The surface this antibody Fv covered on its target, a response regulator from Dyadobacter, was a patch of helices and their connecting loops. Nonpolar side chains lay there among acidic, basic and amide groups.

Target sequence: MNEFLMRQVEIYLADDDEDDRLFLREAITSIIPGITIIEAMDGQDLVDLISRKNESRNLTLILVDMNMPRLNGLEAISIIKSKPELKNIPALMVSTSQDASLKKQAYQLGISTFITKPTTMDGYEDIARGIKICFVDQFIAGQDSSF

Starting Fv: VH: EVQLQQSGPELVQPGASVKISCKTSGYDISYFSMHWVKQSHGKSLEWIGGIYPYNGRISYKQSFKDKATLTVDKSSSTAYMELNSLTSEDSAVYYCATIAYAYWGQGTLVTVSA VL: DILLTQSPAILSVSPGERVSFSCRASQSVSRYLHWFQQRINGSPRLLIEYADSLQSGIPSRFSGSGSGTDFTLTINSVESEDIADYYCQQRKSESETFGSGTKLEIK

Predicted starting complex, target first:
């Protein structure tokens, strides 16, 4: 049951930095095993990939870096949130910046959470735990048909 | 409502420079790229370049790298394109566009007198 | 630069007909191909992103398809307001390009 439900969870992970993307992927797979991770190399890749997602997935999340080529994180989120079929997908923005104006703009575009990019693997695992608690565990509890 | 309002038409002599403005409202210019596009009379659209004020990145089409200069003034929410050393081949309508080309200015006609 | 060739240069159709616009890239642009409409005296207007993603507010009679080098914009039942020039654009490369354009005329 949990293995089947975990395959219904997907995370779009957009970051042009290979190391940061690797650390996030490893933290997520360690803390939330069995879910699907769809990697995007920049904002344009993210928008392309998520625009083609199939509707069989019951929980979709976006984890997006701010500073990316072609389209930055805010540009990508603006496009995604403008599309009725995609606008309700929770988006978490990760940034090395603590700029309050950037954070305000991101929330105005409809992100769920703004996260300061960590410098340690423990910090990346904390991000993964937050995702698990706030989204994945709630999804699993809501789908438990053994009630 | 996002709006891009460009400066009015320009009539200039060969060899001169022109600076076109694109004033934005309804969003924060600091966090979105601005792109500039040329359209010569009866011709297709030609990308000139793009500027992203958040990290200061500027990209130019190679043929415009010594012709165009892109800047942004965050305090006035205005993007600029300066075209130098004008020739008759620079006569065109010039557009600004932002938020992945979802919003465009009305265009600025530049005419370089012979 | 990636060359985008649009064909035909002019499409002339009756109201209610189905029309297709072709855009061919000189090398693969994956799905980073977008479509614009430009009415006479107007600015370009974004219709389709990423080959087939309809922009919010664009009528559902517009659709897009393709990947790689061959792309199609389709209007399944042309209306008089669709009289315009249509352009494709690639954003695969950092040096973006637009196609040559196709003019739609209504008989």
């Amino acid at each position: 049951m949990n293995e089947f439900l975990m395959r219904q969870v997907e995370i779009y992970l957009a970051d042009d930095d290979e190391d940061d993307r690797l650390f996030l992927r490893e933290a997520i797979t360690s803390i939330i095993p069995g879910i699907t991770i769809i990697e995007a190399m920049d904002g344009q890749d993210l928008v392309d990939l998520i625009s083609r997602k199939n509707e069989s997935r019951n929980l979709t999340l976006i984890l997006v870096d701010m500073n990316m080529p072609r389209l930055n994180g805010l540009e990508a989120i603006s496009i995604i949130k403008s599309k009725p079929e995609l606008k309700n997908i929770p988006a978490l923005m990760v940034s090395t910046s603590q700029d309050a104006s950037l954070k305000k703009q991101a929330y105005q575009l409809g992100i769920s959470t703004f996260i300061t990019k960590p410098t340690t693997m423990d910090g990346y695992e904390d991000i993964a735990r937050g995702i698990k608690i706030c989204f994945v565990d709630q999804f699993i509890a809501g789908q438990d048909s053994s009630f | 409502e996002v709006q891009l309002q460009q400066s009015g038409p320009e009539l200039v002599q060969p060899g001169a420079s022109v600076k076109i403005s694109c004033k934005t409202s309804g969003y924060d210019i600091s966090y979105f790229s601005m792109h500039w596009v040329k359209q010569s009379h009866g011709k297709s659209l030609e990308w000139i370049g793009g500027i992203y004020p958040y990290n200061g990145r500027i990209s130019y089409k190679q043929s415009f790298k010594d012709k165009a200069t892109l800047t942004v003034d965050k305090s006035s929410s205005t993007a600029y394109m300066e075209l130098n050393s004008l020739t008759s081949e620079d006569s065109a309508v010039y557009y600004c566009a932002t938020i992945a080309y979802a919003y465009w200015g009305q265009g600025t006609l530049v005419t370089v007198s012979a | 630069d990636i060359l985008l060739t649009q064909s035909p240069a002019i499409l002339s159709v009756s109201p209610g007909e189905r029309v297709s616009f072709s855009c061919r890239a000189s090398q693969s642009v994956s799905r980073y191909l977008h479509w614009f409409q430009q009415r006479i005296n107007g600015s370009p207007r974004l219709l389709i992103e990423y080959a087939d993603s309809l922009q919010s507010g664009i009528p559902s009679r517009f659709s897009g398809s393709g990947s790689g080098t061959d792309f199609t914009l389709t209007i399944n039942s042309v209306e008089s307001e669709d009289i315009a020039d249509y352009y494709c654009q690639q954003r695969k490369s950092e040096s973006e390009t637009f196609g040559s354009g196709t003019k739609l005329e209504i008989k």

The structures and binding outcomes described here all came from computation, with no experimental measurement behind them. Residues are numbered sequentially along each chain, not by an antibody scheme.

At the start, the heavy chain's CDR-H1 loop lay against target N72, L74, E75 and the helix bearing L102 and Q105. The light chain met target Q44, V47, D48, R52, R70 and K83. This design was the initial baseline, the running best against which a step was judged.

Step 1 combined heavy-chain Y31T with light-chain L54K, and the predicted effect was strongly negative. The CDR-H1 tyrosine had rested against target L74, L102 and Q105 and hydrogen-bonded to D99 and S101, whereas the CDR-L2 leucine only grazed target K83. The variant could not be placed reliably. Threonine probably lacked the ring's reach, though a lysine near K83 may also have hurt.

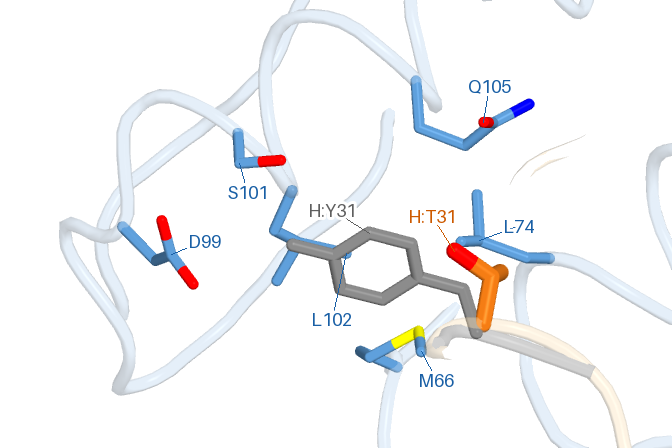
Heavy-chain Y31T laid onto the earlier pose, with the old side chain gray, the new one orange and target residues, including L74, D99 and L102, blue. These views use one predicted model apiece and draw its polar contacts as dashes; only those that persist from model to model count as bonds in the text.

Step 2, heavy-chain S33G with light-chain R31G, was inferior by the score. In CDR-H1, glycine kept the backbone hydrogen bond to target E75 but lost serine's side-chain bond. In CDR-L1, removing arginine eased a like-charge encounter with target R52 at the cost of a salt bridge to D48. Either loss could have mattered.

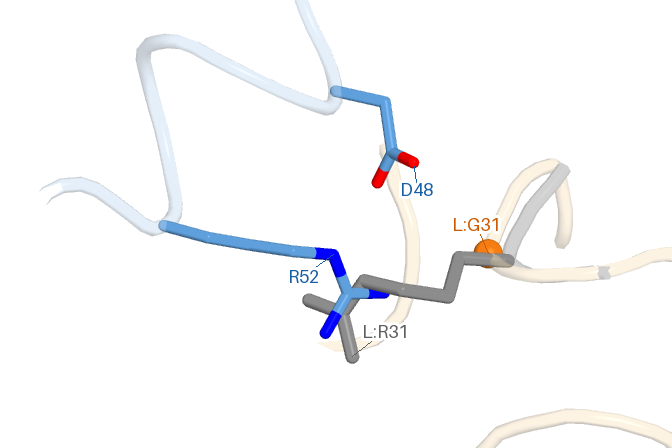
Light-chain R31G beside target D48 and R52.

In step 3, heavy-chain S33N was predicted to be advantageous. Asparagine preserved the hydrogen bonding to target E75, packed against that residue and bonded to the backbone of target R70. Its longer amide side chain apparently bridged partners that serine could not. Heavy-chain Y31 also gained contact with target M66, and S33N entered the baseline.

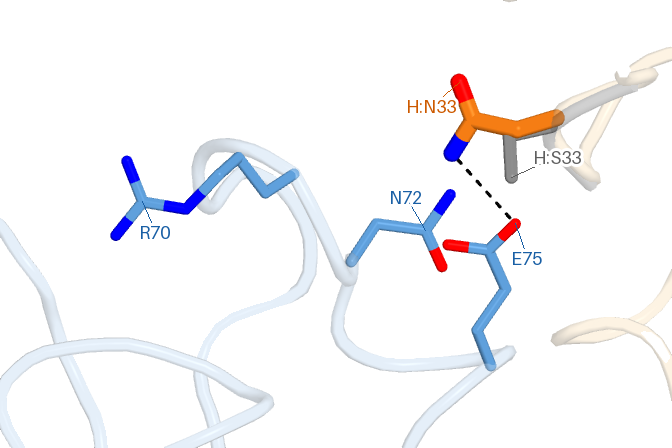
Heavy-chain S33N with target R70, N72 and E75.

Light-chain E49I, in step 4, was predicted to be tolerated, with no clear change. This framework glutamate had touched target I79 and formed a salt bridge with K83; isoleucine simply leaned on K83. Heavy-chain N33 also lost its bond to target R70. The contacts did not explain why these losses cost so little, and glutamate stayed.

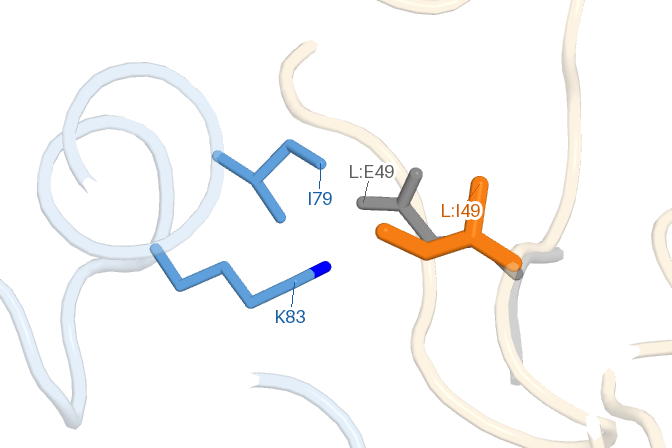
Light-chain E49I near target I79 and K83.

Step 5 paired light-chain R31Y and S53G and was predicted to be severely damaging. It removed the side chains responsible for a salt bridge to target D48 and a CDR-L2 hydrogen bond to target K83. No dependable binding arrangement emerged, and the two swaps' effects could not be separated.

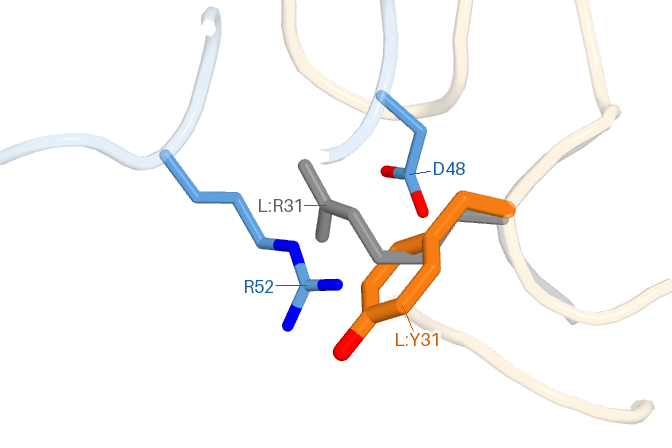
Light-chain R31Y overlaid on the earlier pose, with target D48 and R52.

For light-chain Y50F in step 6, the predicted effect was positive. This CDR-L2 ring had lain against target Q44 and V47 in the baseline, and without its hydroxyl it met D48 as well. Burying a hydroxyl without a hydrogen-bond partner is costly, so a plain ring may have suited the surface around V47 better. The swap was carried forward.

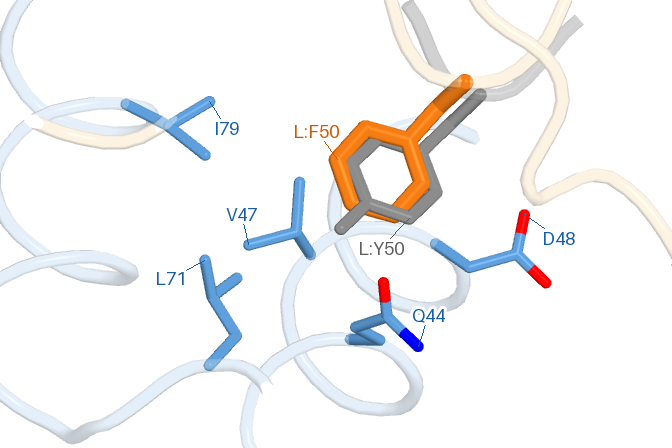
Light-chain Y50F among target Q44, V47, D48, L71 and I79.

Step 7 tried heavy-chain Y52W, which came out about level by the score. In CDR-H2, tryptophan gave up tyrosine's hydrogen bond to target N72 but spread across M66, N67 and N72. Broader packing plausibly offset the missing bond. The baseline kept tyrosine.

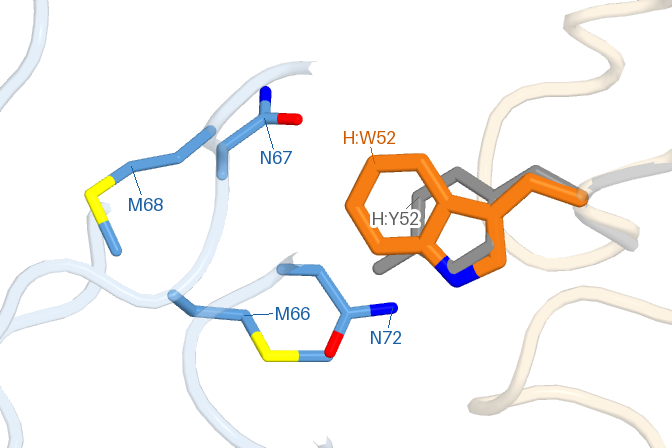
Heavy-chain Y52W with target M66, N67, M68 and N72.

Light-chain Y32F and R91N, together in step 8, were far inferior by the score. The CDR-L1 ring still lay against target Q44 and D48. In CDR-L3, asparagine kept the backbone hydrogen bond to target Q44 and added one from its side chain. A hydroxyl and a positive charge were gone, but the contacts offered no explanation for the drop.

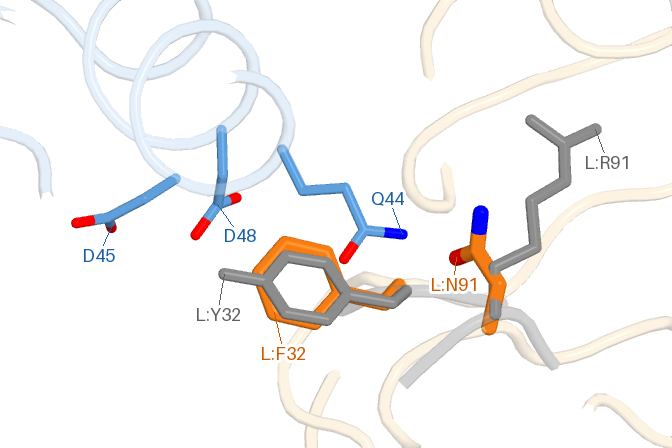
Light-chain Y32F and R91N beside target Q44, D45 and D48.

Step 9 introduced heavy-chain Y54F and A100V, a pair that was superior by the score. In CDR-H3, alanine had packed only against target I79, while valine also reached L71 and E75. In CDR-H2, phenylalanine lost a hydrogen bond to target S97 and merely brushed D99, and heavy-chain Y52 lost its hold on target N72. Better filling of a nonpolar space may have outweighed those losses, although neither swap was tested alone. Both joined the baseline.

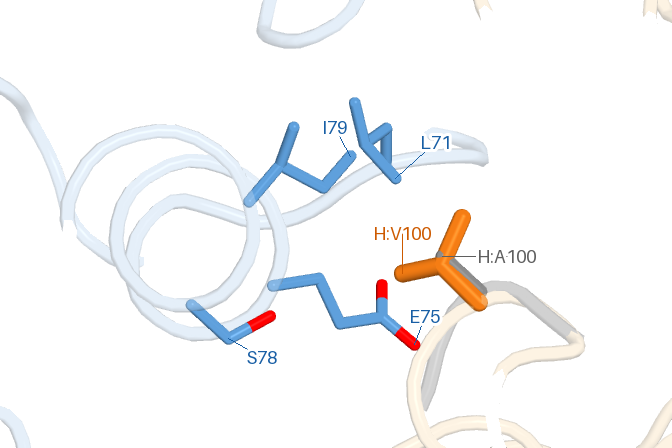
Heavy-chain A100V among target L71, E75, S78 and I79.

Heavy-chain N33Y had a strongly negative predicted effect in step 10. Tyrosine retained the packing and backbone bond at target E75, but the side-chain hydrogen bonds to E75 and the R70 backbone disappeared. Despite gains at neighboring residues, a bulky ring seemed a poor substitute for a compact amide.

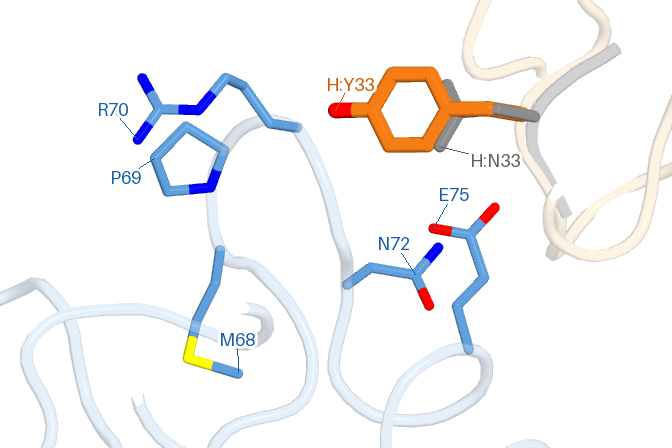
Heavy-chain N33Y near target R70, N72 and E75.

Step 11, the reversal light-chain F50Y, was predicted to be damaging. With the hydroxyl restored, the ring stayed on target Q44 and V47 but no longer met D48. This mirrored step 6, and phenylalanine remained.

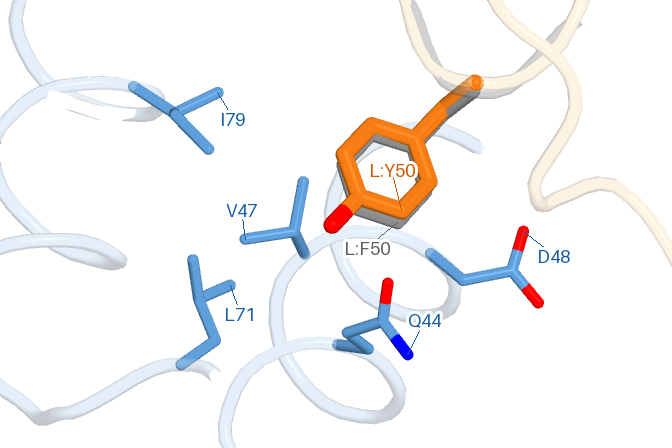
Light-chain F50Y with target Q44, V47 and D48.

In step 12, heavy-chain F32S was far inferior by the score. The CDR-H1 phenylalanine had nestled among target L74, E75, Q105 and L109; with serine, the Fv found no convincing placement. Since this swap came alone, it suggested that the ring was an anchor that a small polar group could not replace.

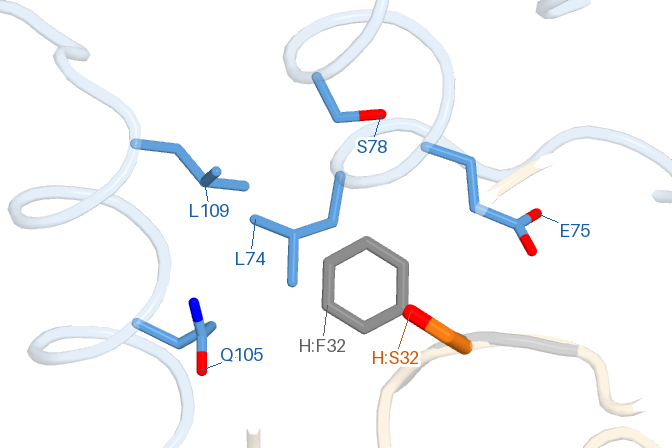
Heavy-chain F32S laid onto the earlier pose, with target L74, E75, Q105 and L109.

Step 13 joined heavy-chain N33G to light-chain K92S, with a negative predicted effect. Glycine held only the backbone bond to target E75. In CDR-L3, serine hardly reached target R70, to which the lysine's backbone had been hydrogen-bonded. Both chains thus loosened their contact with R70, and either change could have been responsible.

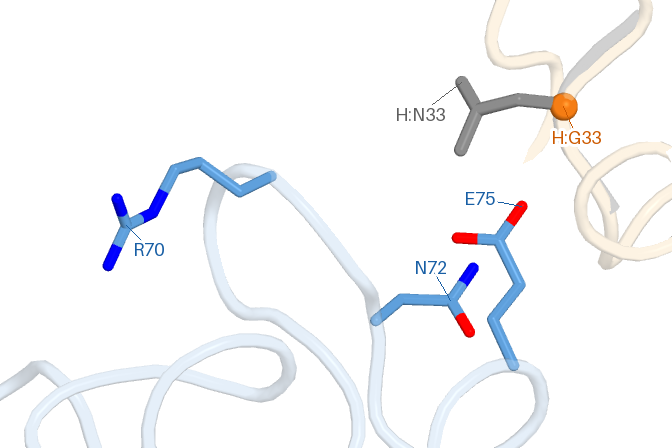
Heavy-chain N33G beside target R70, N72 and E75.

Heavy-chain F32H with light-chain L54W, step 14, was predicted to be highly damaging. The Fv adopted a different pose, with histidine away from the target's L74 patch, lying against V47 and hydrogen-bonding to D48 and K83. Tryptophan made no consistent contact, whereas leucine's backbone had bonded to target K83. Losing the nonpolar anchor would fit step 12, but tryptophan may have contributed.

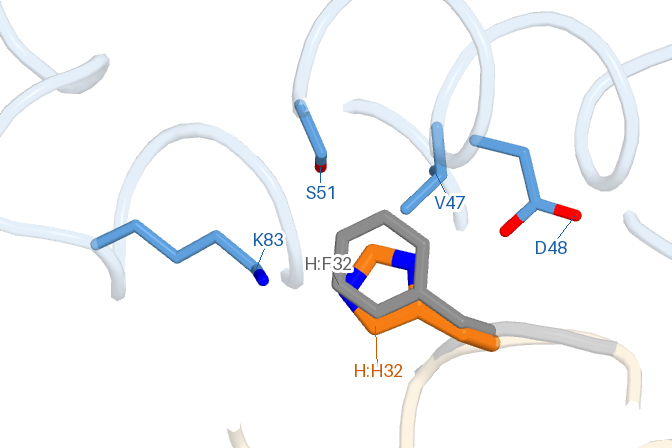
Heavy-chain F32H with the old binder laid onto the new pose, near target V47, D48, S51 and K83.

Step 15, light-chain L54F, was predicted to be tolerated and essentially neutral. Both residues bonded to target K83 through the backbone, which probably explained why the side-chain change mattered little. The baseline retained leucine.

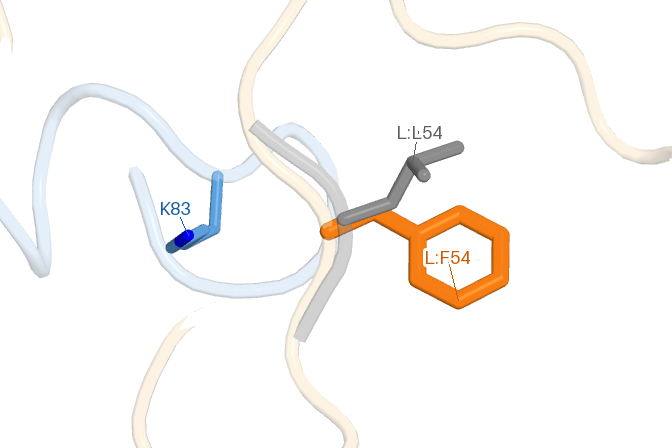
Light-chain L54F beside target K83.

In step 16, heavy-chain Y52I plus light-chain F50Y had a strongly negative predicted effect. Locally, little changed: heavy-chain position 52 still only skimmed the target, and the light-chain ring kept target Q44, V47 and D48. Elsewhere, heavy-chain N33 lost its side-chain bond and packing with target E75, and light-chain L54 its bond to K83. F50Y had been unfavorable alone, so isoleucine may have compounded that by unsettling its neighbors.

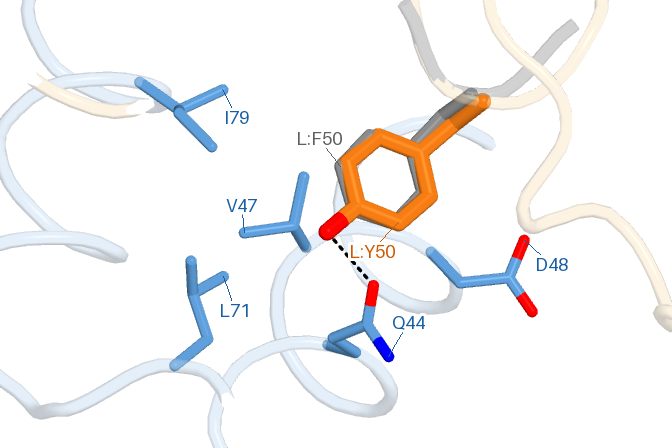
Light-chain F50Y among target Q44, V47, D48, L71 and I79.

The best design overall was the baseline from step 9, carrying heavy-chain S33N, Y54F and A100V with light-chain Y50F. It was far superior to the start by the score, and its interface was predicted with confidence.

Final Fv: VH: EVQLQQSGPELVQPGASVKISCKTSGYDISYFNMHWVKQSHGKSLEWIGGIYPFNGRISYKQSFKDKATLTVDKSSSTAYMELNSLTSEDSAVYYCATIVYAYWGQGTLVTVSA VL: DILLTQSPAILSVSPGERVSFSCRASQSVSRYLHWFQQRINGSPRLLIEFADSLQSGIPSRFSGSGSGTDFTLTINSVESEDIADYYCQQRKSESETFGSGTKLEIK

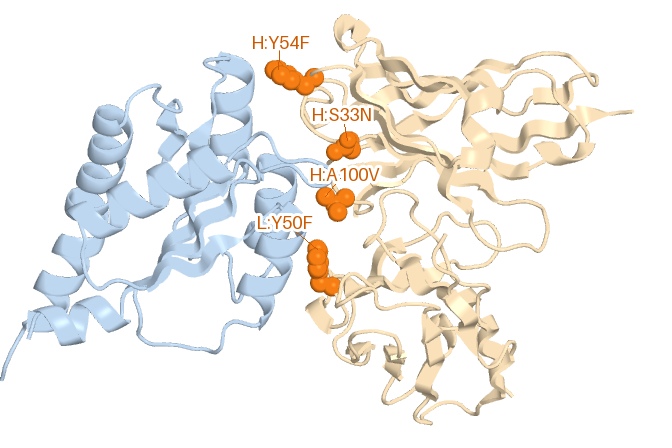
The whole final complex, with the target pale blue, the binder pale orange and side chains that differ from the start as orange spheres.

Against this target, the predictions favored an interface built around CDR-H1. Heavy-chain position 32 called for a nonpolar ring against target L74 and L109, and position 33 for an amide able to reach target E75 and the R70 backbone. Tyrosine at heavy-chain 31 and valine at heavy-chain 100, the latter against target L71 and I79, also looked favorable, though that evidence came from paired swaps.

On the light chain, the predictions preferred phenylalanine to tyrosine at position 50, beside target V47. More tentatively, they favored keeping light-chain R31 opposite target D48, S53 opposite K83, Y32 and R91 around Q44, and K92 beside R70. Light-chain E49I and L54F and heavy-chain Y52W showed room for variation without predicted gain. The changes to avoid were shrinking the CDR-H1 aromatics, putting glycine or a bulky ring at heavy-chain 33, and stripping several polar contacts at once.